Engineer: The target is a J domain-containing protein from Pentapetalae: MTEEEDGPPNKELYALLHISPEASDEEIRKAYRQWAQIYHPDKYQAPHMKDIATENFQRICEAYEILCDENKRQIYDIYGMEGLTSGLELGPNLNKAQEIKEELERLKRRKEEEKPLHI

The starting antibody Fv, numbered sequentially along each chain, is: VH: EVQLLESGGGLVQPGGSLRLSCAASGFTVDSKFMAWVRQAPGKGLEWVSRIFRGVDITHYADSVKGRFTISRDNSKNTLYLQMNSLRAEDTAVYYCAGESLLITSSSGNGFYRAAVHWGQGTLVTVSS VL: DIQMTQSPSSLSASVGDRVTITCRASQSYYNNLAWYQQKPGKAPKLLIYKVSNLFTGVPSRFSGSGSGTEFSLTISGLQPDDFATYYCQQNNVTPMTFGQGTKVEIK

A model of the two together, with the target as the first chain:
């Protein structure tokens, strides 16, 4: 209950990999490789343990795919998972890259404007 | 434009070997989870193998484990399937597939990895 | 292993019909289910991912639902382009497995 208030929501993927939010690309890759081997489904025979390993394996893969992509990582660091799931689609075109940058700044400004006024 | 083009299929005797290639364009083979999926004539789809994005970790179906090896060559932007000790039941069209991480609807929080890009397939026939 | 069982194995329908294809898993898993369409001589195409999410460019007449062990693909207002074989796939537990397919044919 109260533990969810300790840190920003934008650390969960790093915590899943047991790395710092400041981790380099190589540190992210190394952690991903190590955890993917640990949770490899072939290492578990009991159905319950295989199910748990498979779930963790999928979460490790999702974390890596977000953190190894420079644009997705930047969105995640600023806006968390909600930024990634809010419909932001990254295209290859220059105009789409500019649109994504403008949308990120717009979302950042909205969050600043929504801060409550202090008495 | 993303394209996948398989090659290397053909007729081979039981116990023989064959290497399939999947040339990719529009993305690097190291940037996606890559898979082989096969389909025996008149039958359904069967997953064969997957290689991880960015690392050399691989998965295999039990029916091919120990006989097939998935690999990639980033300098040629090509995925491979080395098939050894071939059997009649390996007869199939073999598809190369690229997997993408897809975002669920804005009302949900999550992702799904699915085979978004497919080649046209290459036929492997194992017969005496 | 998780077996995916589709029903029916085939069906005949007319343009404009509503059709529903069912996919049952042999045990519960985390609803990581996709639907693929395949026409003769062609590679499969992704239609729906994570039960109910339409892939880009898929017409809104396609919909997916379900949870636990039972999932459905519905086509509302069948069109000529929809006559094909449909496969469900689970992608949560290795080995990843497909249903046996459901062929949708013109009546």
């Amino acid at each position: 209950m109260t533990e969810e208030e300790d840190g920003p929501p934008n650390k969960e993927l790093y915590a899943l990999l047991h790395i710092s939010p400041e981790a380099s690309d190589e540190e992210i890759r190394k952690a991903y490789r190590q955890w993917a081997q640990i949770y490899h489904p072939d290492k578990y025979q009991a159905p319950h343990m295989k199910d748990i390993a498979t779930e963790n394996f999928q979460r490790i893969c999702e974390a890596y795919e977000i953190l190894c992509d420079e644009n997705k990582r930047q969105i995640y660091d600023i806006y968390g998972m909600e930024g990634l799931t809010s419909g932001l689609e990254l295209g290859p075109n220059l105009n789409k890259a500019q649109e994504i940058k403008e949308e990120l700044e717009r979302l950042k400004r909205r969050k600043e404007e929504e801060k409550p006024l202090h008495i | 434009e993303v394209q996948l083009l398989e090659s290397g299929g053909g007729l081979v005797q039981p116990g023989g070997s064959l290497r399939l290639s999947c040339a990719a364009s529009g993305f690097t083979v190291d940037s996606k989870f890559m898979a082989w999926v096969r389909q025996a004539p008149g039958k359904g789809l069967e997953w064969v193998s997957r290689i991880f994005r960015g690392v050399d970790i691989t998965h295999y179906a039990d029916s091919v484990k120990g006989r097939f090896t998935i690999s990639r060559d980033n300098s040629k932007n090509t995925l491979y399937l080395q098939m050894n000790s071939l059997r009649a039941e390996d007869t199939a069209v073999y598809y190369c597939a690229g997997e993408s991480l897809l975002i669920t609807s804005s009302s949900g929080n999550g992702f799904y990895r699915a085979a978004v890009h497919w080649g046209q397939g290459t036929l492997v026939t194992v017969s005496s | 292993d998780i077996q995916m069982t589709q029903s029916p194995s085939s069906l005949s329908a007319s343009v404009g019909d509503r059709v529903t294809i069912t996919c049952r898993a042999s045990q519960s898993y985390y609803n990581n289910l996709a639907w693929y369409q395949q026409k003769p001589g062609k590679a499969p195409k992704l239609l729906i991912y994570k039960v109910s999410n339409l892939f880009t460019g898929v017409p809104s007449r396609f919909s997916g639902s379900g949870s636990g062990t039972e999932f459905s693909l519905t086509i509302s207002g069948l069109q000529p382009d929809d006559f094909a074989t449909y496969y469900c796939q689970q992608n949560n537990v290795t080995p990843m497995t497909f249903g046996q397919g459901t062929k949708v044919e013109i009546k």

How does it sit?

Analyst: Mostly against helices. Heavy CDR-H2 covers the target's Y32, A36, F57 and C61, while CDR-H3 reaches target E65, I66, M81 and T85. The light chain touches target P41, T54 and E55. All structures and binding effects here are computed predictions, not measurements.

Engineer: What is the expected effect of heavy F52Y and L101I with light V93I?

Analyst: Weaker predicted binding. The original residues pack on target F57, E65 and T54, respectively. These changes are conservative, yet no reliable pose emerges, leaving the cause unclear.

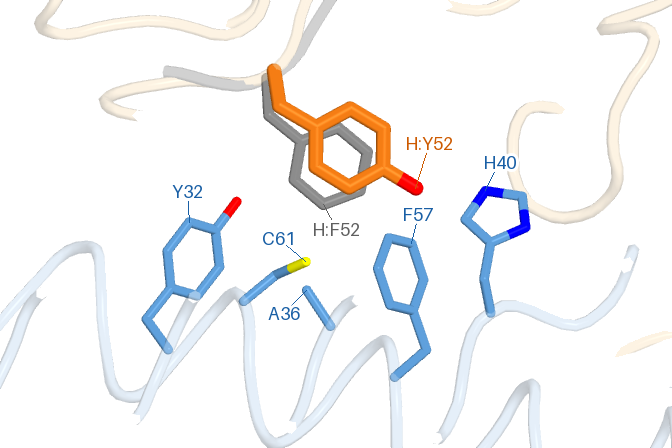
Heavy F52Y near target Y32, F57 and C61, with old side chains gray, new ones orange and target residues blue. These views use one predicted model apiece and draw its polar contacts as dashes; some don't hold up in repeat predictions, and the text doesn't count them.

Engineer: Do heavy R53I, V55W and H59F compromise binding?

Analyst: Yes, in the prediction, and the placement is uncertain. Tryptophan may be too bulky where heavy V55 meets target R29, Y32 and R33, though the other changes also replace contacting residues.

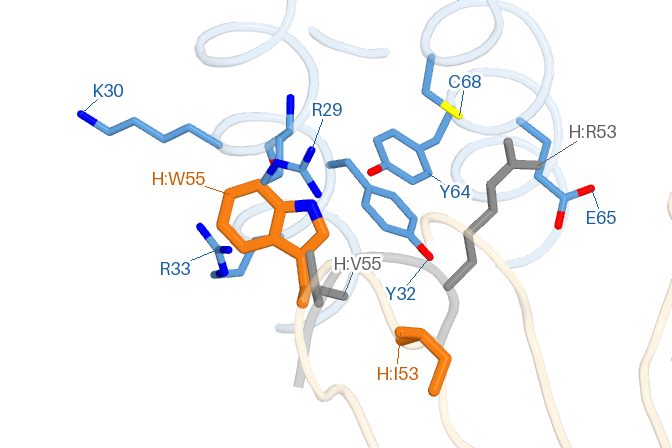
Heavy V55W and R53I, overlaid on the earlier pose, near target Y32, R33 and Y64.

Engineer: Is binding preserved with heavy N109Y and light Y30K?

Analyst: No, predicted binding falls. Heavy N109 only grazes target M81 and T85, and light Y30 rests on target E55. Lysine could suit that acid, but no trustworthy pose shows it.

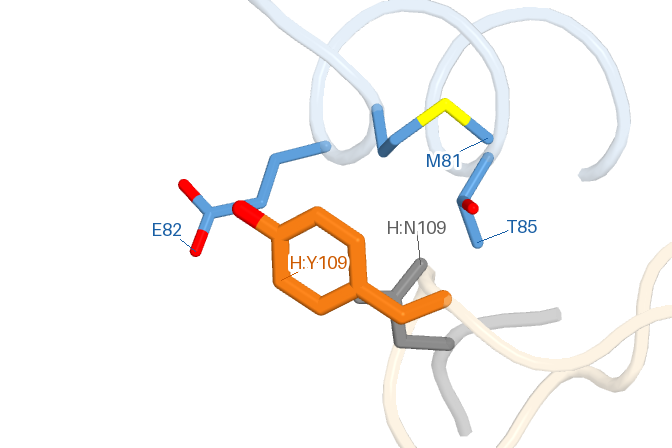
Heavy N109Y near target M81 and T85.

Engineer: Would you expect heavy N109L with light N91D and N92Y to loosen the hold?

Analyst: Yes, the modelled hold loosens, with no settled pose. Both light asparagines skim target Q58, and such faint contacts explain little.

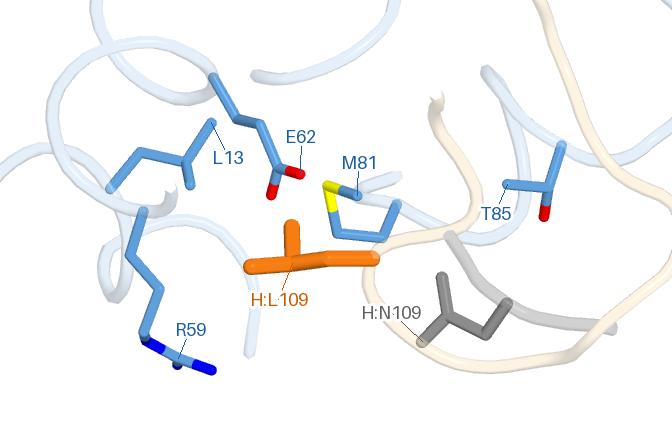
Heavy N109L, overlaid on the earlier pose, near target M81 and T85.

Engineer: Do heavy F33H and light Y30R improve complementarity?

Analyst: Yes, predicted binding improves greatly, making this the template. Heavy H33 keeps target C61 but loses E65, and light R30 has no steady partner. The pose shifts, bringing heavy I57 onto target H40 and F57, and heavy L101 onto target E62. That reseating may explain the gain.

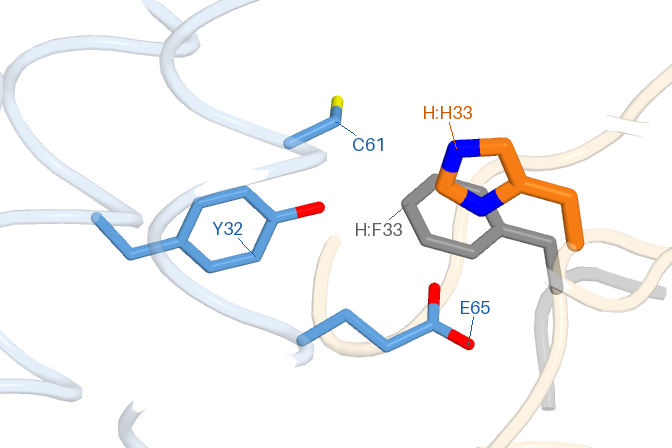
Heavy F33H near target C61 and E65.

Engineer: What should heavy F52Y, L101F and G110P do?

Analyst: They are expected to enhance binding and carry forward. Heavy Y52 retains target F57 and C61, and heavy F101 retains target E62 and E65. Heavy P110 adds packing on target T85, perhaps also stiffening the loop. The pose moves again, and heavy I103 reaches target K72.

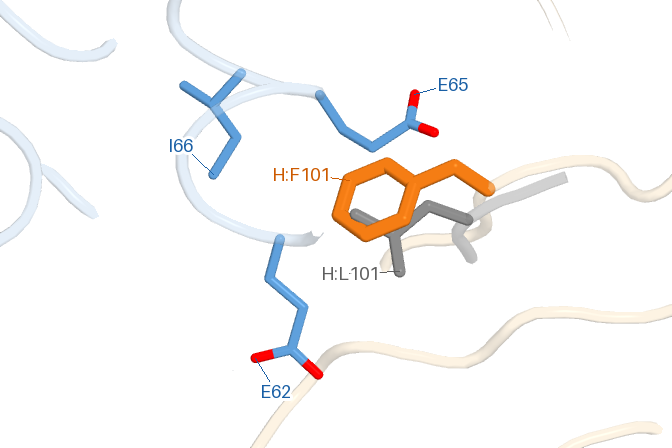
Heavy L101F near target E62, E65 and I66.

Engineer: Do heavy R53Y, I57G and F111Y with light N32R compromise the template's binding?

Analyst: Yes, severely in the prediction, leaving no dependable pose. Tyrosine cannot reproduce heavy R53's salt bridge to target E65, and glycine strips away heavy I57's packing on target A36, H40 and F57. Either could matter.

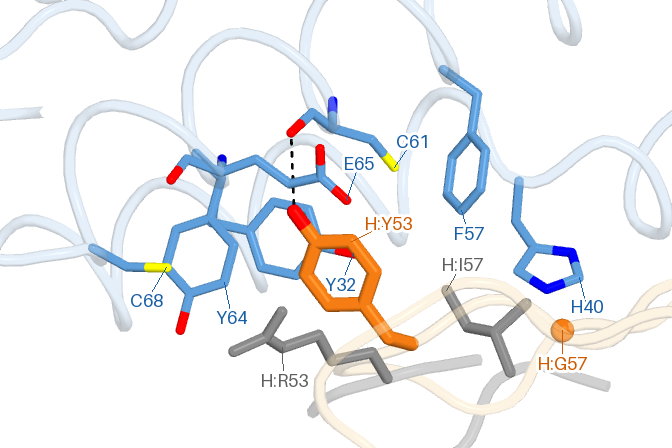
Heavy R53Y and I57G near target H40, F57 and E65.

Engineer: Does binding survive heavy Y52E, R53N and I103Y?

Analyst: Predicted binding drops sharply, and the pose is unresolved. Glutamate likely suits the nonpolar target F57 and C61 poorly, asparagine forfeits the salt bridge, and tyrosine may crowd target L84 and T85.

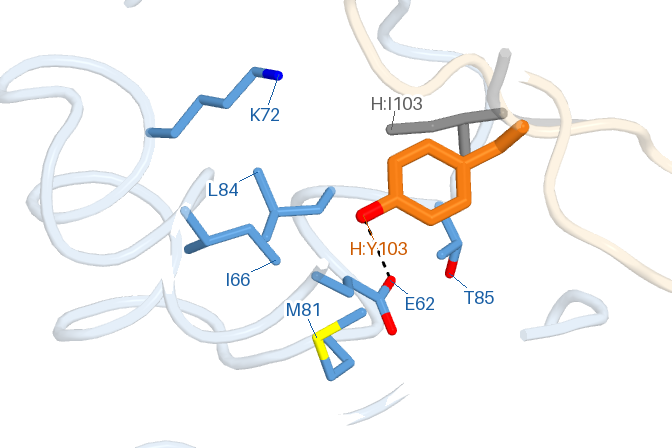
Heavy I103Y near target K72, L84 and T85.

Engineer: Would heavy T58S, L102F and N109S loosen the hold?

Analyst: No, the predicted hold tightens, and this becomes the template. Heavy S58 still brushes target H40 and D42, heavy F102 just reaches target G91, and heavy S109 loses a faint touch on target E62. These contacts don't explain the gain.

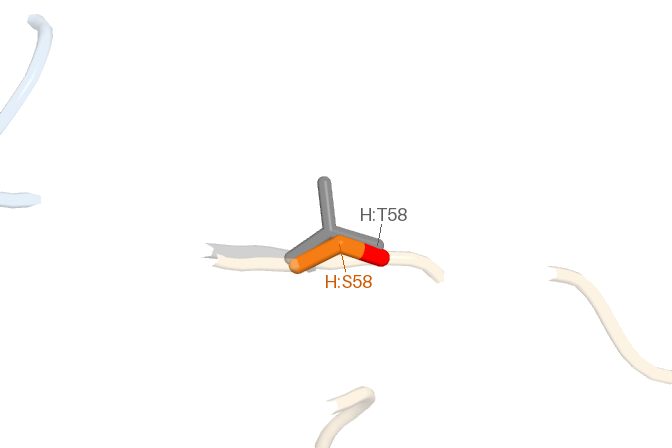
Heavy T58S, with no target residue close enough to draw.

Engineer: Do heavy H59L, F101N and F111Y improve the fit?

Analyst: No, modelled binding worsens greatly, without a credible pose. Asparagine removes the ring lying on target E62 and E65, while tyrosine's hydroxyl may be unwelcome beside target I66 and M81. Heavy H59's packing on target P41 is also at stake.

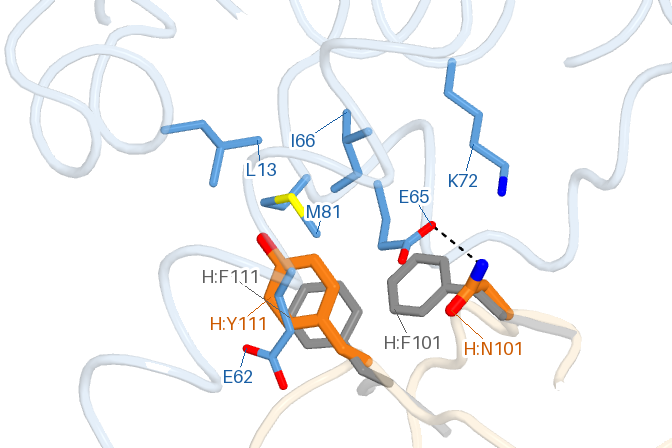
Heavy F111Y and F101N near target E62, E65, I66 and M81.

Engineer: What do you expect from heavy I103G and light N92S?

Analyst: Much weaker predicted binding and an uncertain pose. Glycine cannot fill heavy I103's place against target I66, K72, L84 and T85. Serine may also lose light N92's hydrogen bonding to target Q58.

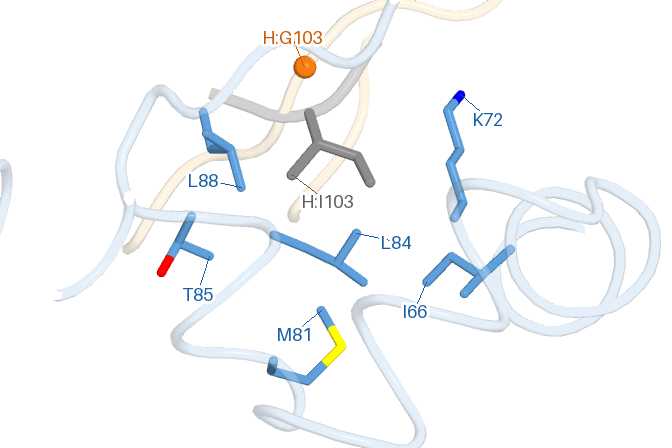
Heavy I103G near target I66, K72, L84 and T85.

Engineer: Do heavy I57M, P110V and R113K with light Y49W compromise binding?

Analyst: Yes, the predicted loss is large. Heavy M57 trades target Q37 for P41, heavy V110 keeps target T85, and light W49 stays clear. Heavy K113 loses arginine's salt bridge to target E65, a plausible cause, since lysine keeps the charge but has less reach.

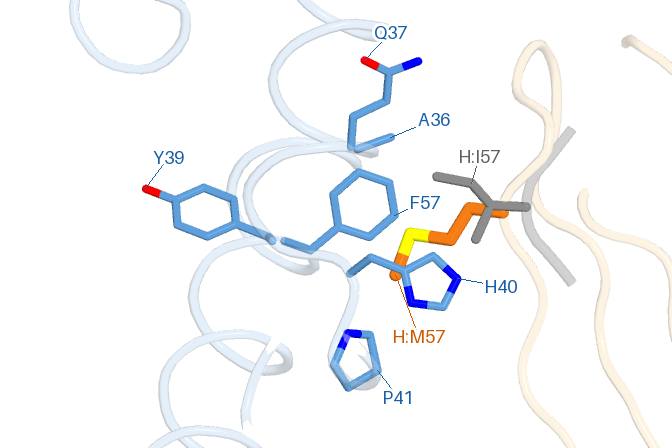
Heavy I57M near target Q37, P41 and F57.

Engineer: Is binding preserved with heavy S31D, I57L and S107G plus light P95R?

Analyst: Preserved and improved, as predicted, so this is the new template. Heavy L57 keeps isoleucine's partners, and the other changed residues make no steady contact. The benefit may be indirect: heavy S58's backbone now hydrogen-bonds to target H40, light Y29 bonds to target Q58, and light V93 packs on target F57.

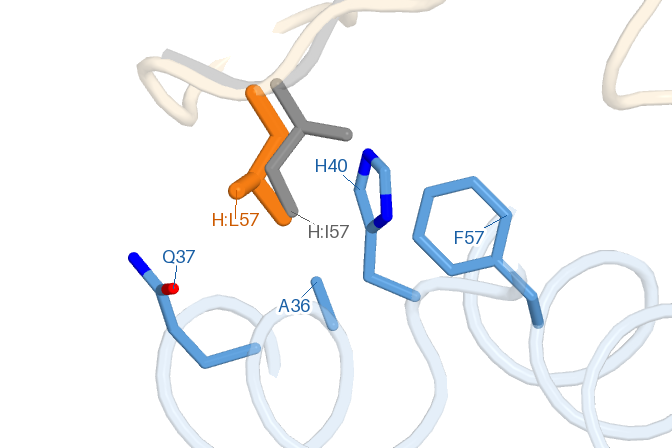
Heavy I57L near target A36, Q37, H40 and F57.

Engineer: Would heavy Y52F and G54V with light Y29I loosen the hold?

Analyst: Yes, the computed hold loosens. Heavy F52 keeps target F57, but heavy V54 exchanges glycine's backbone hydrogen bond to target R33 for packing. Light I29 loses target Q58, and light R30 loses its salt bridges to target E55 and E62. The added packing apparently cannot offset these polar losses.

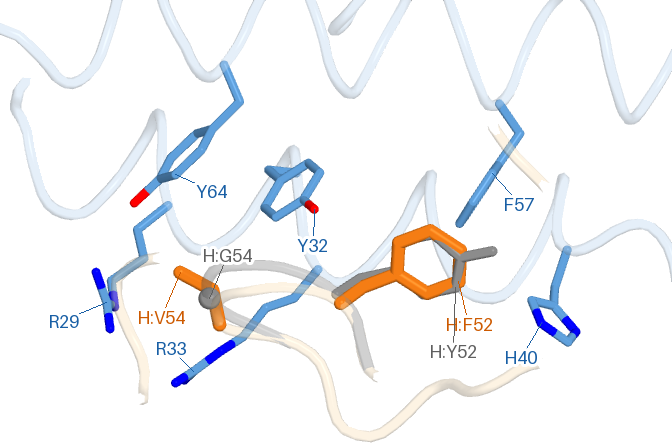
Heavy G54V and Y52F near target Y32, R33 and F57.

Engineer: Do heavy I103V and light N92K improve complementarity?

Analyst: No, predicted binding is about unchanged, and the template stays. Heavy V103 loses target K72 but holds L84 and T85, suggesting a smaller nonpolar side chain suffices. Light K92, like asparagine, only skims the target.

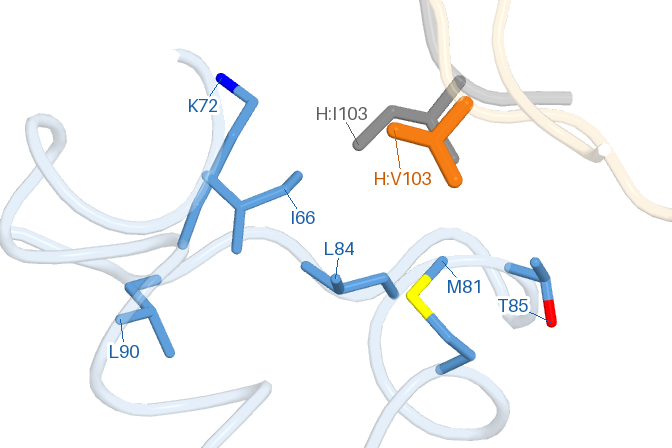
Heavy I103V near target K72, L84 and T85.

Engineer: What is expected of heavy F101I and R113K with light V93G?

Analyst: Diminished binding, in the prediction. Heavy I101 loses target E62, and light G93 gives up packing on target F57 and Q58. Heavy K113 again misses target E65, suggesting arginine matters, though the change never appears alone.

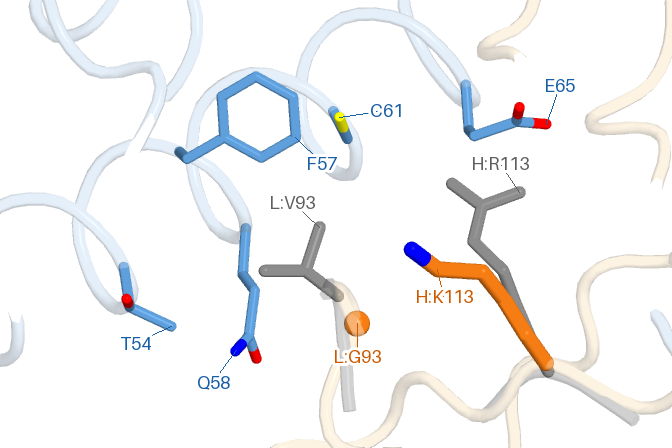
Light V93G and heavy R113K near target F57, Q58 and E65.

Engineer: Do heavy S58R, S100R, F102M and I103T compromise binding?

Analyst: Yes, predicted binding weakens. Heavy R58 keeps the backbone bond to target H40, while heavy R100 and M102 have no steady partners. Heavy T103 swaps nonpolar packing for a hydrogen bond to target L84's backbone, probably a poor trade.

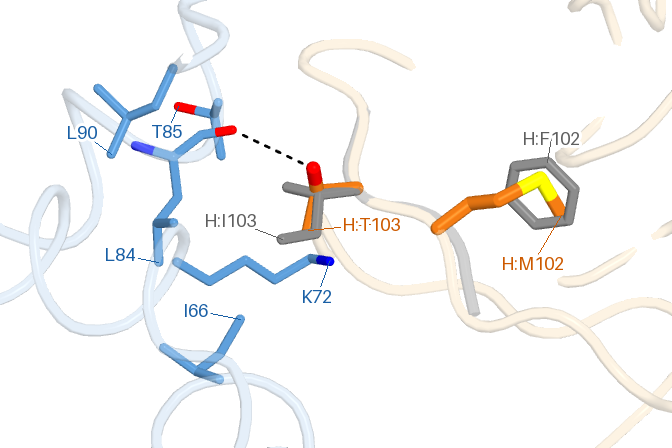
Heavy I103T and F102M near target K72, L84 and T85.

Engineer: Which design comes out best?

Analyst: The template that adds heavy S31D, I57L and S107G and light P95R to the earlier retained changes. Its interface is confidently modelled, and its predicted binding is far better than the start's: VH: EVQLLESGGGLVQPGGSLRLSCAASGFTVDDKHMAWVRQAPGKGLEWVSRIYRGVDLSHYADSVKGRFTISRDNSKNTLYLQMNSLRAEDTAVYYCAGESFFITSSGGSPFYRAAVHWGQGTLVTVSS VL: DIQMTQSPSSLSASVGDRVTITCRASQSYRNNLAWYQQKPGKAPKLLIYKVSNLFTGVPSRFSGSGSGTEFSLTISGLQPDDFATYYCQQNNVTRMTFGQGTKVEIK

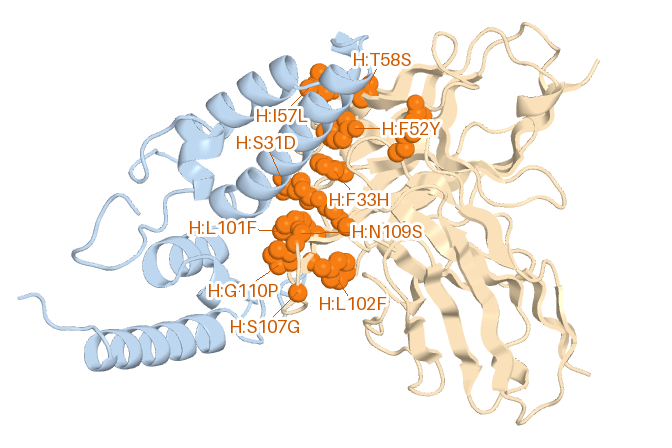
The final complex, target pale blue and binder pale orange, with side chains that differ from the start as orange spheres.

Engineer: What does this target want?

Analyst: The predictions favor nonpolar packing flanked by arginines, although grouped changes make individual credit tentative. Around target F57, they favor an aromatic at heavy 52, leucine or isoleucine at heavy 57, and valine at light 93. Target I66, M81, L84 and T85 suit heavy F111, heavy P110 and isoleucine or valine at heavy 103.

Target E65 pairs with heavy R53 and R113, and target E55 and E62 with light R30, while heavy F101 lies across target E62 and E65. Heavy G54 and light Y29 supply hydrogen bonds. The predictions disfavor variants that replace packing side chains with glycine or polar residues, substitute lysine for heavy R113, or trade those hydrogen bonds for nonpolar bulk.